# Tuning a nanobody against the immunity protein Imm1

The target, Imm1 from Actinokineospora iranica: MTTIKAFYREDGPDEGVTISTDAEAAALLGRVHADSVAFDCPLLVQMYVEGESPRATPEFGVGVDGDHGVLSYSGRGWKGLWASHNGADDDGDSIEYYYMGNGTPFPANCRIPYDDLVKAVQEFLLDGDRPASVTWQKIT

The starting nanobody (VHH): QVQLVETGGGLVQPGGSLRLSCTASGFTVSSKYMTWYRQAPGKQRELVAVINPNTGRANYTDSVRGRFTISRDNTKNMVYLQMNSLKPEDTAVYYCNVIYGSSWGQGTQVTVSS

In silico complex, binder last:
């Protein structure tokens, strides 16, 4: 198990939330889910492996939009930027997920169920590698 | 160069109304989730209202729903908060911002007391 540092807002007690257990991962995503539903806003969480240098840590993005969301991954020998894939063809549409007021576009075919986001974060907690339960597509 | 200027606060009796205004510069209000926050003495700043840039629909916390209305004027690059049926618990400094943004104005004081 690693320890994760997660970021999605600055107006709470969380100048980065530390996650060390599966229960803490589910609780963080539950808070992000509640905010996303309450304010009808797709939100993006950025996650890093605590104790690794900025050059070494993977960057794991988790977007939450109600009962669905998106994932992004870079690092750990996976060259380039990867995103979740739901099996649909790219239709040119995108959805913006907001991190600290800044929108990040994701192709619409990145969208997967919320429960798959929770599972993916719990897998990332194990070793910081790209979650194996997710079907990935290379973005760049 | 992002700037947010809040105005329209004041002293009002319980049950009264106020309309807050927010002038934004350095970005276009119409493309952002614009919000109102408030901070009461000794409390953390809390988001109370948000307007969706794509649909124009507003969402509120339970404590203000039905009493407050967020709106915007995209041609003036302004955001508003109409506050009705004000309660002493609404006493706070009010701020506008983009959702979870880090640039803050000075805010505008709202005081609800007899």
């Amino acid at each position: 198990m690693t320890t994760i540092k997660a970021f999605y807002r600055e107006d709470g007690p969380d100048e980065g939330v530390t996650i060390s257990t599966d229960a803490e991962a589910a609780a963080l995503l539950g808070r992000v889910h509640a905010d996303s539903v309450a304010f009808d806003c797709p939100l993006l969480v950025q996650m890093y492996v605590e104790g690794e240098s900025p050059r070494a840590t993977p960057e794991f993005g988790v977007g939450v939009d109600g009962d669905h969301g998106v994932l992004s991954y870079s690092g750990r020998g996976w060259k380039g930027l990867w995103a979740s894939h739901n099996g649909a063809d790219d239709d040119g549409d995108s959805i913006e997920y907001y991190y600290m007021g800044n929108g990040t576009p994701f192709p619409a075919n990145c969208r997967i169920p919320y429960d798959d986001l929770v599972k993916a974060v719990q897998e990332f907690l194990l070793d910081g590698d790209r979650p194996a339960s997710v079907t990935w597509q290379k973005i760049t | 160069q992002v700037q947010l200027v809040e105005t329209g606060g004041g002293l009002v009796q319980p049950g009264g109304s106020l309309r807050l205004s927010c002038t934004a510069s350095g970005f276009t209000v119409s493309s952002k989730y614009m919000t109102w926050y408030r901070q009461a003495p000794g409390k953390q700043r809390e988001l109370v209202a948000v307007i969706n840039p794509n649909t124009g629909r507003a969402n509120y916390t339970d404590s203000v729903r039905g009493r407050f209305t967020i709106s915007r004027d995209n041609t003036k690059n302004m955001v508003y908060l109409q506050m009705n049926s004000l309660k002493p618990e609404d006493t706070a400094v009010y701020y506008c911002n983009v959702i979870y943004g880090s640039s803050w104005g000075q805010g505008t004081q709202v005081t609800v007391s007899s």

The site on Imm1 combines helix residues Asp35, Ala38 and Phe39, strand residues Leu43, Tyr98 and Asn102, and loops carrying Tyr8 to Asp11, Asp40 to Pro42, Met100 and Gly101. The nanobody meets it with all three CDR loops and some framework. Numbering is sequential along each chain, without an antibody scheme.

All structures and outcomes here are computed, and none comes from an experiment. Each round starts from, and is compared with, the best design so far.

## Round 1

Aspartate goes in place of the binder's Tyr100, a CDR3 residue that rests against target Tyr8, Arg9 and Leu43 and hydrogen-bonds to Asp35. The result is a large predicted loss, with no reliable binding pose. Aspartate probably gives up too much nonpolar surface while bringing negative charge near Asp35.

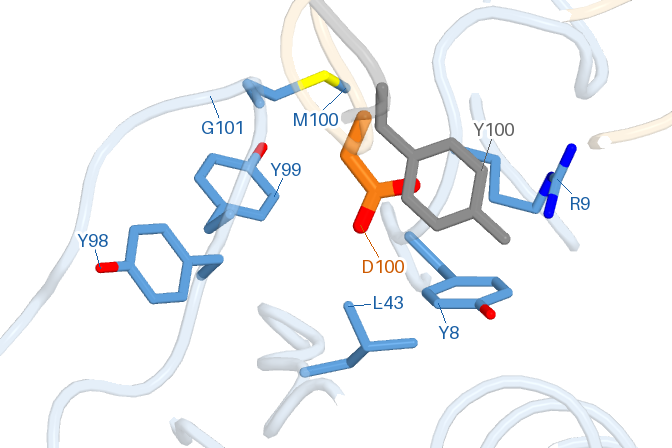
Aspartate in place of Tyr100 near target Tyr8, Arg9 and Leu43, with the old side chain gray, the new one orange and target residues blue. Throughout, dashed lines are the polar contacts of just the one model drawn; the discussion ignores those that don't recur across predictions.

## Round 2

The swap is proline in place of CDR3 Ser102, which only grazes target Glu10. It brings a predicted gain and is kept. Proline sits more fully against Glu10, and its ring may also steady the loop.

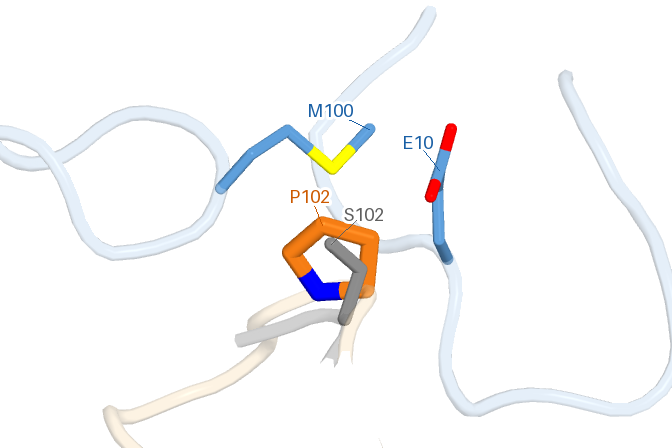
Proline in place of Ser102, with target Glu10 and Met100.

## Round 3

Next is phenylalanine in place of CDR3 Ile99, which lies against target Cys41 and makes a backbone-to-backbone hydrogen bond with target Gly101. The predicted loss is large, and no convincing complex forms. Both side chains are hydrophobic, so size or shape is the likely problem.

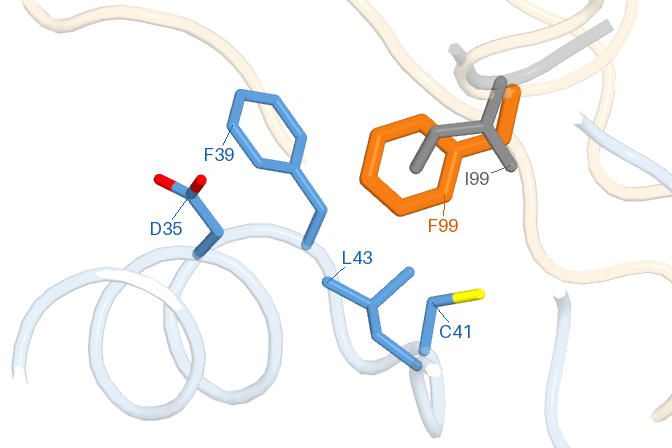
Phenylalanine in place of Ile99, beside target Phe39, Cys41 and Leu43.

## Round 4

Valine goes in place of CDR2 Asn59, which leans on target Phe39. The prediction is essentially unchanged, so asparagine stays. Valine keeps the Phe39 contact, and binder Tyr100 adds a backbone hydrogen bond with target Glu10, to no clear benefit.

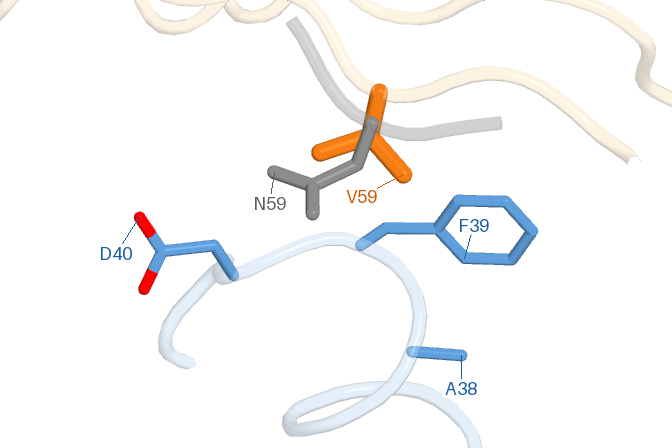
Valine in place of Asn59, near target Ala38, Phe39 and Asp40.

## Round 5

This round puts tyrosine in place of Ile99, the binder's contact with target Cys41 and the Gly101 backbone. A large predicted loss follows, without a dependable pose. Two aromatics have now fared alike, suggesting a space too tight for a ring.

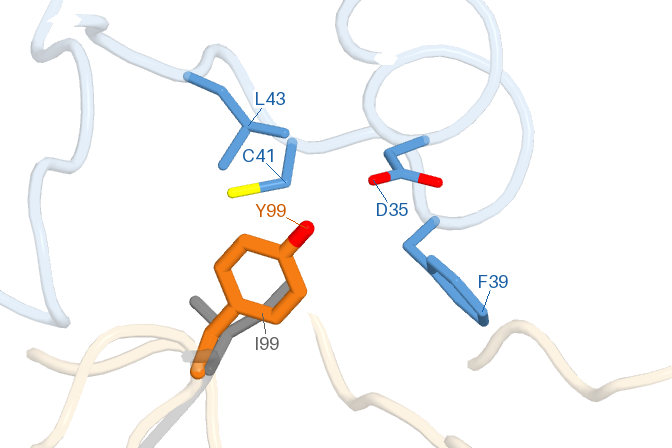
Tyrosine in place of Ile99, overlaid on the earlier pose near target Phe39, Cys41 and Leu43.

## Round 6

Three swaps come together: asparagine in place of Lys32, isoleucine in place of Tyr33 and lysine in place of Pro102. In CDR1, Lys32 hydrogen-bonds to target Asn102 and the Gly101 backbone, while Tyr33 bonds to the Asp40 backbone and covers Cys41 and Tyr98. Pro102 meets target Glu10.

The set gives a large predicted loss and no trustworthy pose. Removing Tyr33's ring and hydroxyl is a plausible cause, but the swaps cannot be separated.

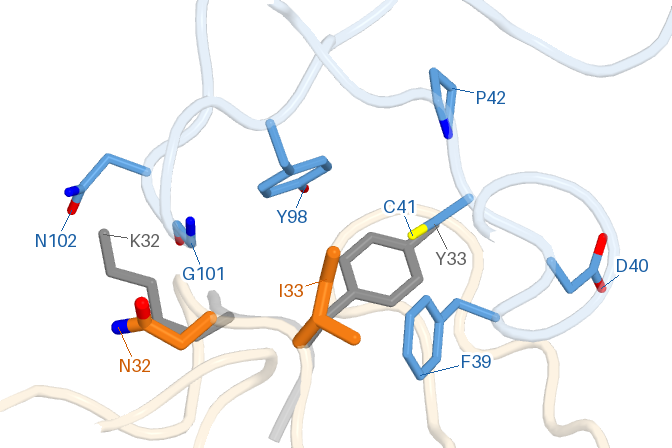
Isoleucine in place of Tyr33 and asparagine in place of Lys32, with target Asp40, Cys41, Tyr98 and Asn102.

## Round 7

The binder gets aspartate in place of Asn59, asparagine in place of Tyr100 and glutamate in place of CDR3 Gly101. Asn59 touches target Phe39, Tyr100 spans Tyr8, Arg9, Asp11, Asp35 and Leu43, and the glycine brushes Met100.

Together they cause a large predicted loss, leaving the pose uncertain. Adding two acids at an acidic site could be responsible, as could losing the ring or the glycine.

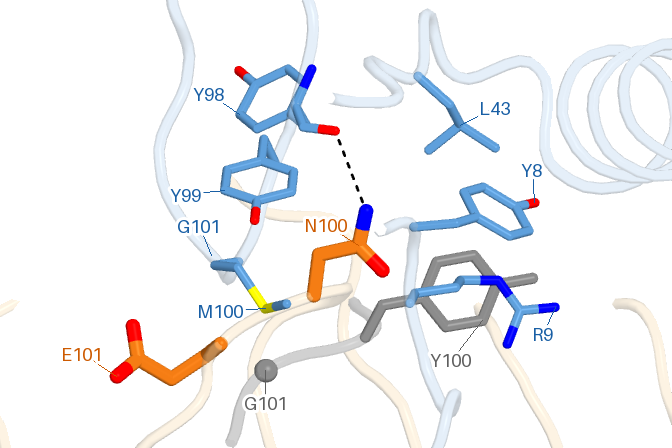
Asparagine in place of Tyr100 and glutamate in place of Gly101, near target Arg9, Leu43 and Met100.

## Round 8

Here the swaps are tryptophan in place of Tyr33, glutamine in place of Tyr100 and asparagine in place of Gly101. The tyrosines cover the target's Cys41 and Leu43 patches respectively, and the glycine skims Met100.

The predicted loss is large, with no settled pose. Two broad contacts change at once, so no single swap can take the blame.

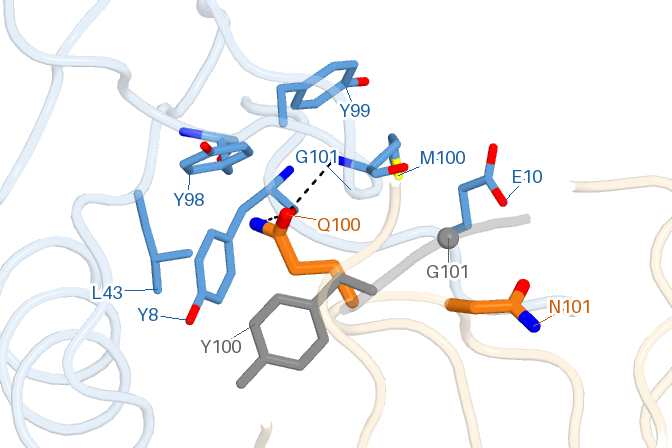
Glutamine in place of Tyr100 and asparagine in place of Gly101, beside target Glu10, Leu43 and Met100.

## Round 9

Arginine goes in place of Tyr100, whose target neighbors include Arg9, Leu43 and the acids Asp11 and Asp35. This yields a large predicted loss and no credible pose. With either charge faring badly, the position seems to depend on a fitted nonpolar ring more than on pairing charges.

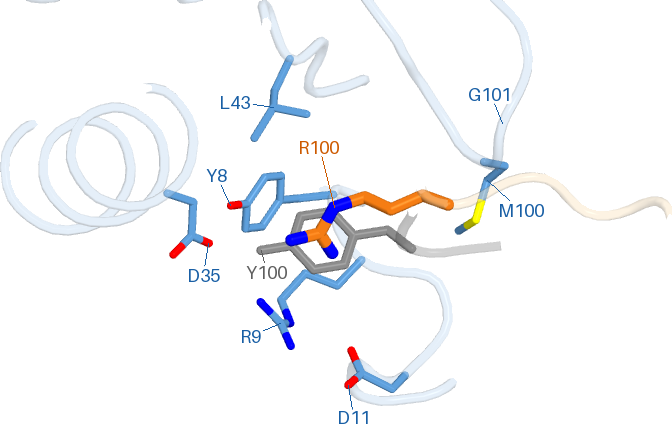
Arginine in place of Tyr100, among target Arg9, Asp11, Asp35 and Leu43.

## Round 10

The swap is valine in place of CDR2 Pro53, which lightly touches target Tyr98. It comes out as a predicted loss.

Valine makes no lasting target contact. Binder Lys32 trades its hydrogen bond to target Asn102 for contact with Tyr98, binder Ser31 bonds to the target's Gly101 backbone, and binder Arg45 forms a salt bridge with Glu10. These shifts don't clearly explain the loss, though proline may help shape CDR2.

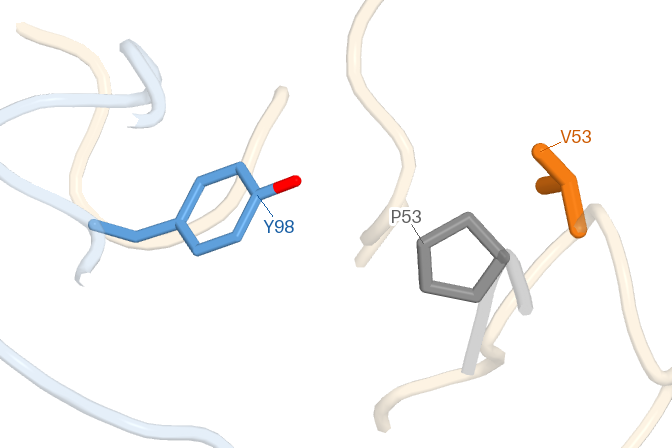
Valine in place of Pro53, with target Tyr98.

## Round 11

This round combines methionine in place of CDR1 Ser31, lysine in place of Tyr33 and leucine in place of Gly101. The serine and glycine just reach target Tyr98 and Met100 respectively, while Tyr33 engages Asp40, Cys41 and Tyr98.

The outcome is a large predicted loss, with no reliable placement. Losing the tyrosine or crowding the glycine's position could each account for it.

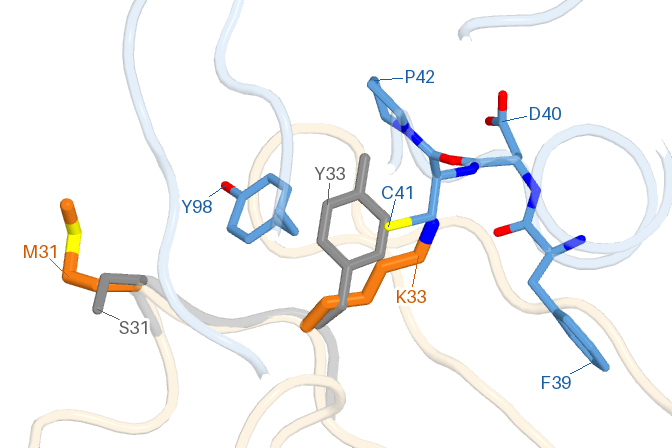
Lysine in place of Tyr33 and methionine in place of Ser31, overlaid on the earlier pose near target Asp40, Cys41 and Tyr98.

## Round 12

Isoleucine goes in place of Asn59, next to target Phe39. A predicted gain makes this the best design so far.

Isoleucine contacts both Phe39 and Asp40. Binder Tyr100 gains a backbone hydrogen bond with target Glu10 but loses its Tyr8 contact and its bond to Asp35. Valine also produced the Glu10 bond without a gain, so isoleucine's longer reach is the likelier explanation.

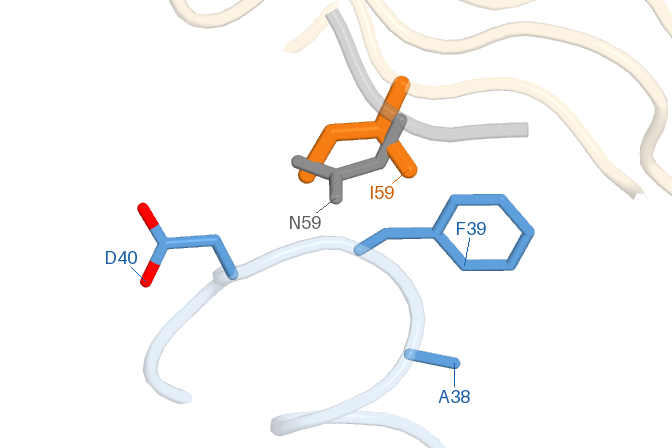
Isoleucine in place of Asn59, against target Ala38, Phe39 and Asp40.

## Round 13

Next is isoleucine in place of CDR3 Val98, which rests on target Gly101. The prediction holds level, and valine stays. The extra carbon finds no new partner, leaving the same Gly101 contact.

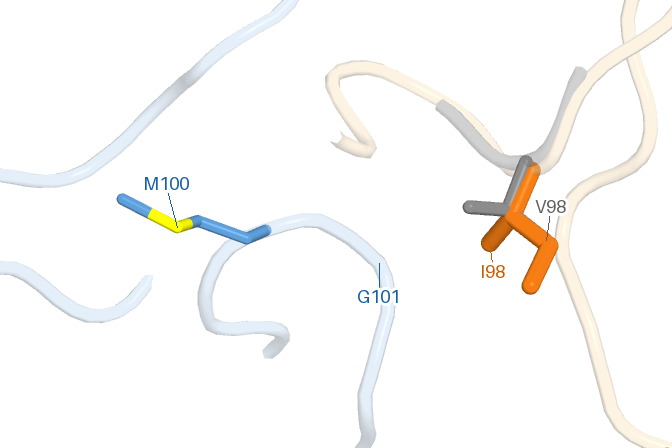
Isoleucine in place of Val98, near target Met100 and Gly101.

## Round 14

The swap is asparagine in place of binder Gly101, which grazes target Glu10, Asp11 and Met100. It produces a large predicted loss and no well-defined pose.

The loop may need glycine's backbone freedom, or there may be no room for a side chain. This swap alone could explain round 8, and rounds 7 and 11 also replaced the glycine.

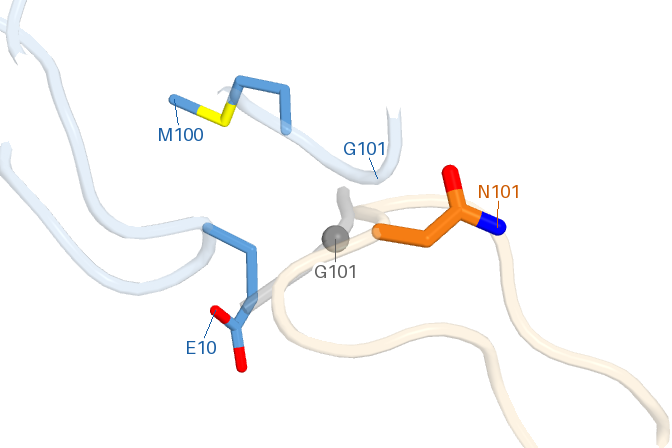
Asparagine in place of binder Gly101, beside target Glu10, Met100 and Gly101.

## Round 15

The binder receives tyrosine in place of Lys32, lysine in place of CDR2 Asn54 and phenylalanine in place of Tyr100. Lys32 hydrogen-bonds to target Asn102, and Asn54 skims Tyr98. Tyr100 contacts Arg9, Asp35 and Leu43, with its backbone bonded to Glu10.

The combination earns a predicted gain, and all three carry forward. Tyr32 lies against target Gly101 and Asn102, while Lys54 has no stable target contact. Phe100 keeps tyrosine's contacts and adds target Phe39, which binder Ile99 now reaches too. Better nonpolar packing is a reasonable inference, but no swap is isolated.

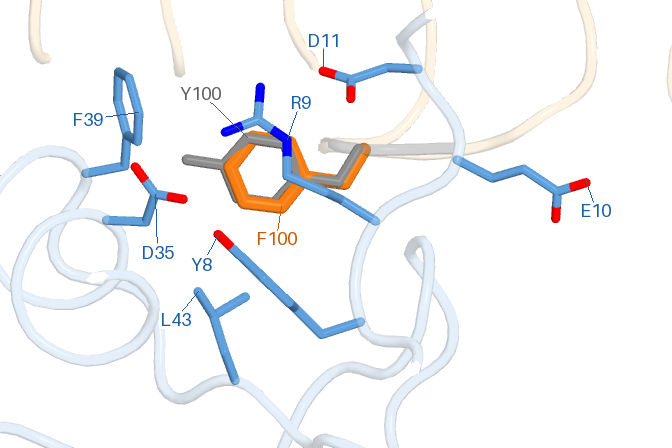
Phenylalanine in place of Tyr100, among target Arg9, Glu10, Asp35, Phe39 and Leu43.

## Round 16

Tyrosine goes in place of Pro102, which sits against target Glu10. The result is a predicted loss. Tyrosine keeps Glu10 and adds Met100, so contacts alone don't explain it. Proline's edge over both serine and tyrosine points to backbone stiffness.

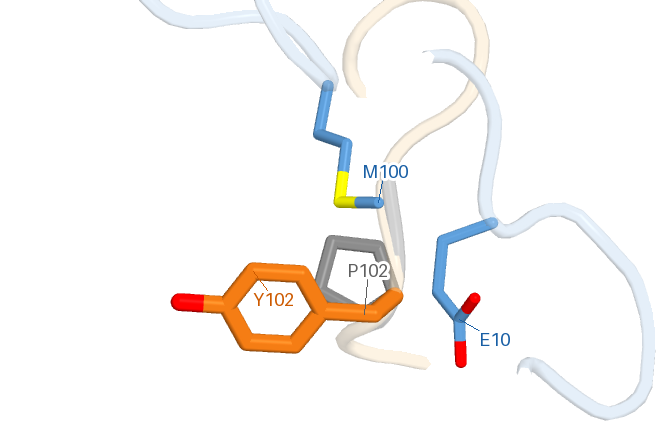
Tyrosine in place of Pro102, with target Glu10 and Met100.

## Round 17

The swap is tryptophan in place of Phe100, which contacts target Arg9, Asp35, Phe39 and Leu43 and bonds to the Glu10 backbone. The predicted loss is large. Tryptophan retains all of these except Asp35, a small change for such a drop, but its double ring probably fits the space poorly.

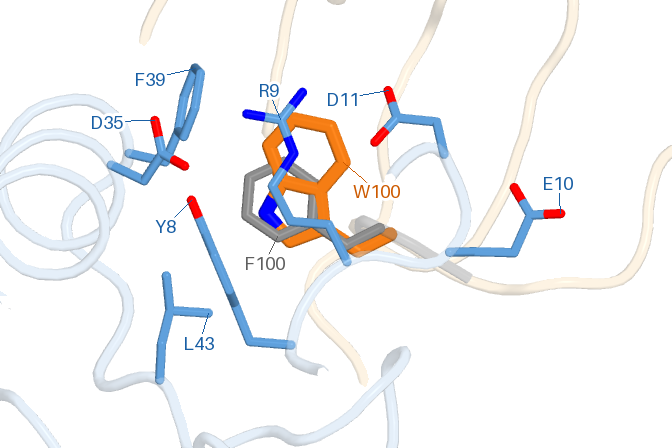
Tryptophan in place of Phe100, among target Arg9, Asp35, Phe39 and Leu43.

## What Imm1 wants from a binder

The best design overall comes from round 15: QVQLVETGGGLVQPGGSLRLSCTASGFTVSSYYMTWYRQAPGKQRELVAVINPKTGRAIYTDSVRGRFTISRDNTKNMVYLQMNSLKPEDTAVYYCNVIFGPSWGQGTQVTVSS

It carries Tyr32, Lys54, Ile59, Phe100 and Pro102, a large predicted gain over the start with a confidently modelled interface.

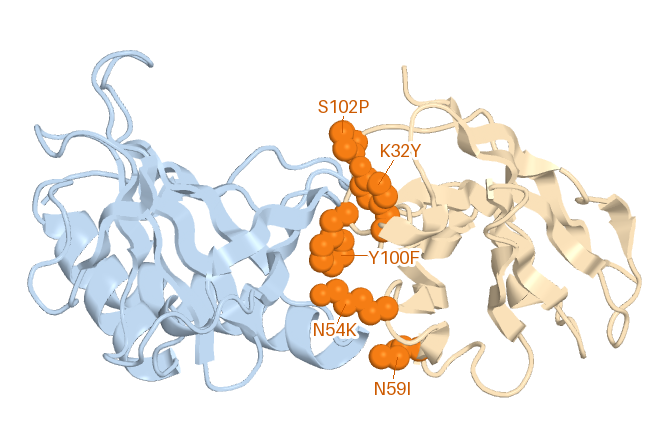
The final complex, with the target pale blue, the binder pale orange and the changed side chains as orange spheres.

The predictions favor a close, nonpolar fit around target Phe39, supplied by binder Leu47, Val50, Ile59, Ile99 and Phe100. Position 59 does best with isoleucine, 99 with a branched aliphatic side chain, and 100 with a single aromatic ring. Backbone hydrogen bonds tie Ile99 to target Gly101 and Phe100 to target Glu10.

In CDR1, Tyr33 holds target Asp40, Cys41 and Tyr98, and Tyr32 covers Gly101 and Asn102, though neither position was changed alone. Framework Tyr37 and Trp104 meet target Asp11.

The predictions also favor keeping binder Gly101, Pro53 and Pro102, probably for loop shape. They argue against aromatics at 99, a charge or tryptophan at 100, and replacing the glycine at 101, however light its contacts look.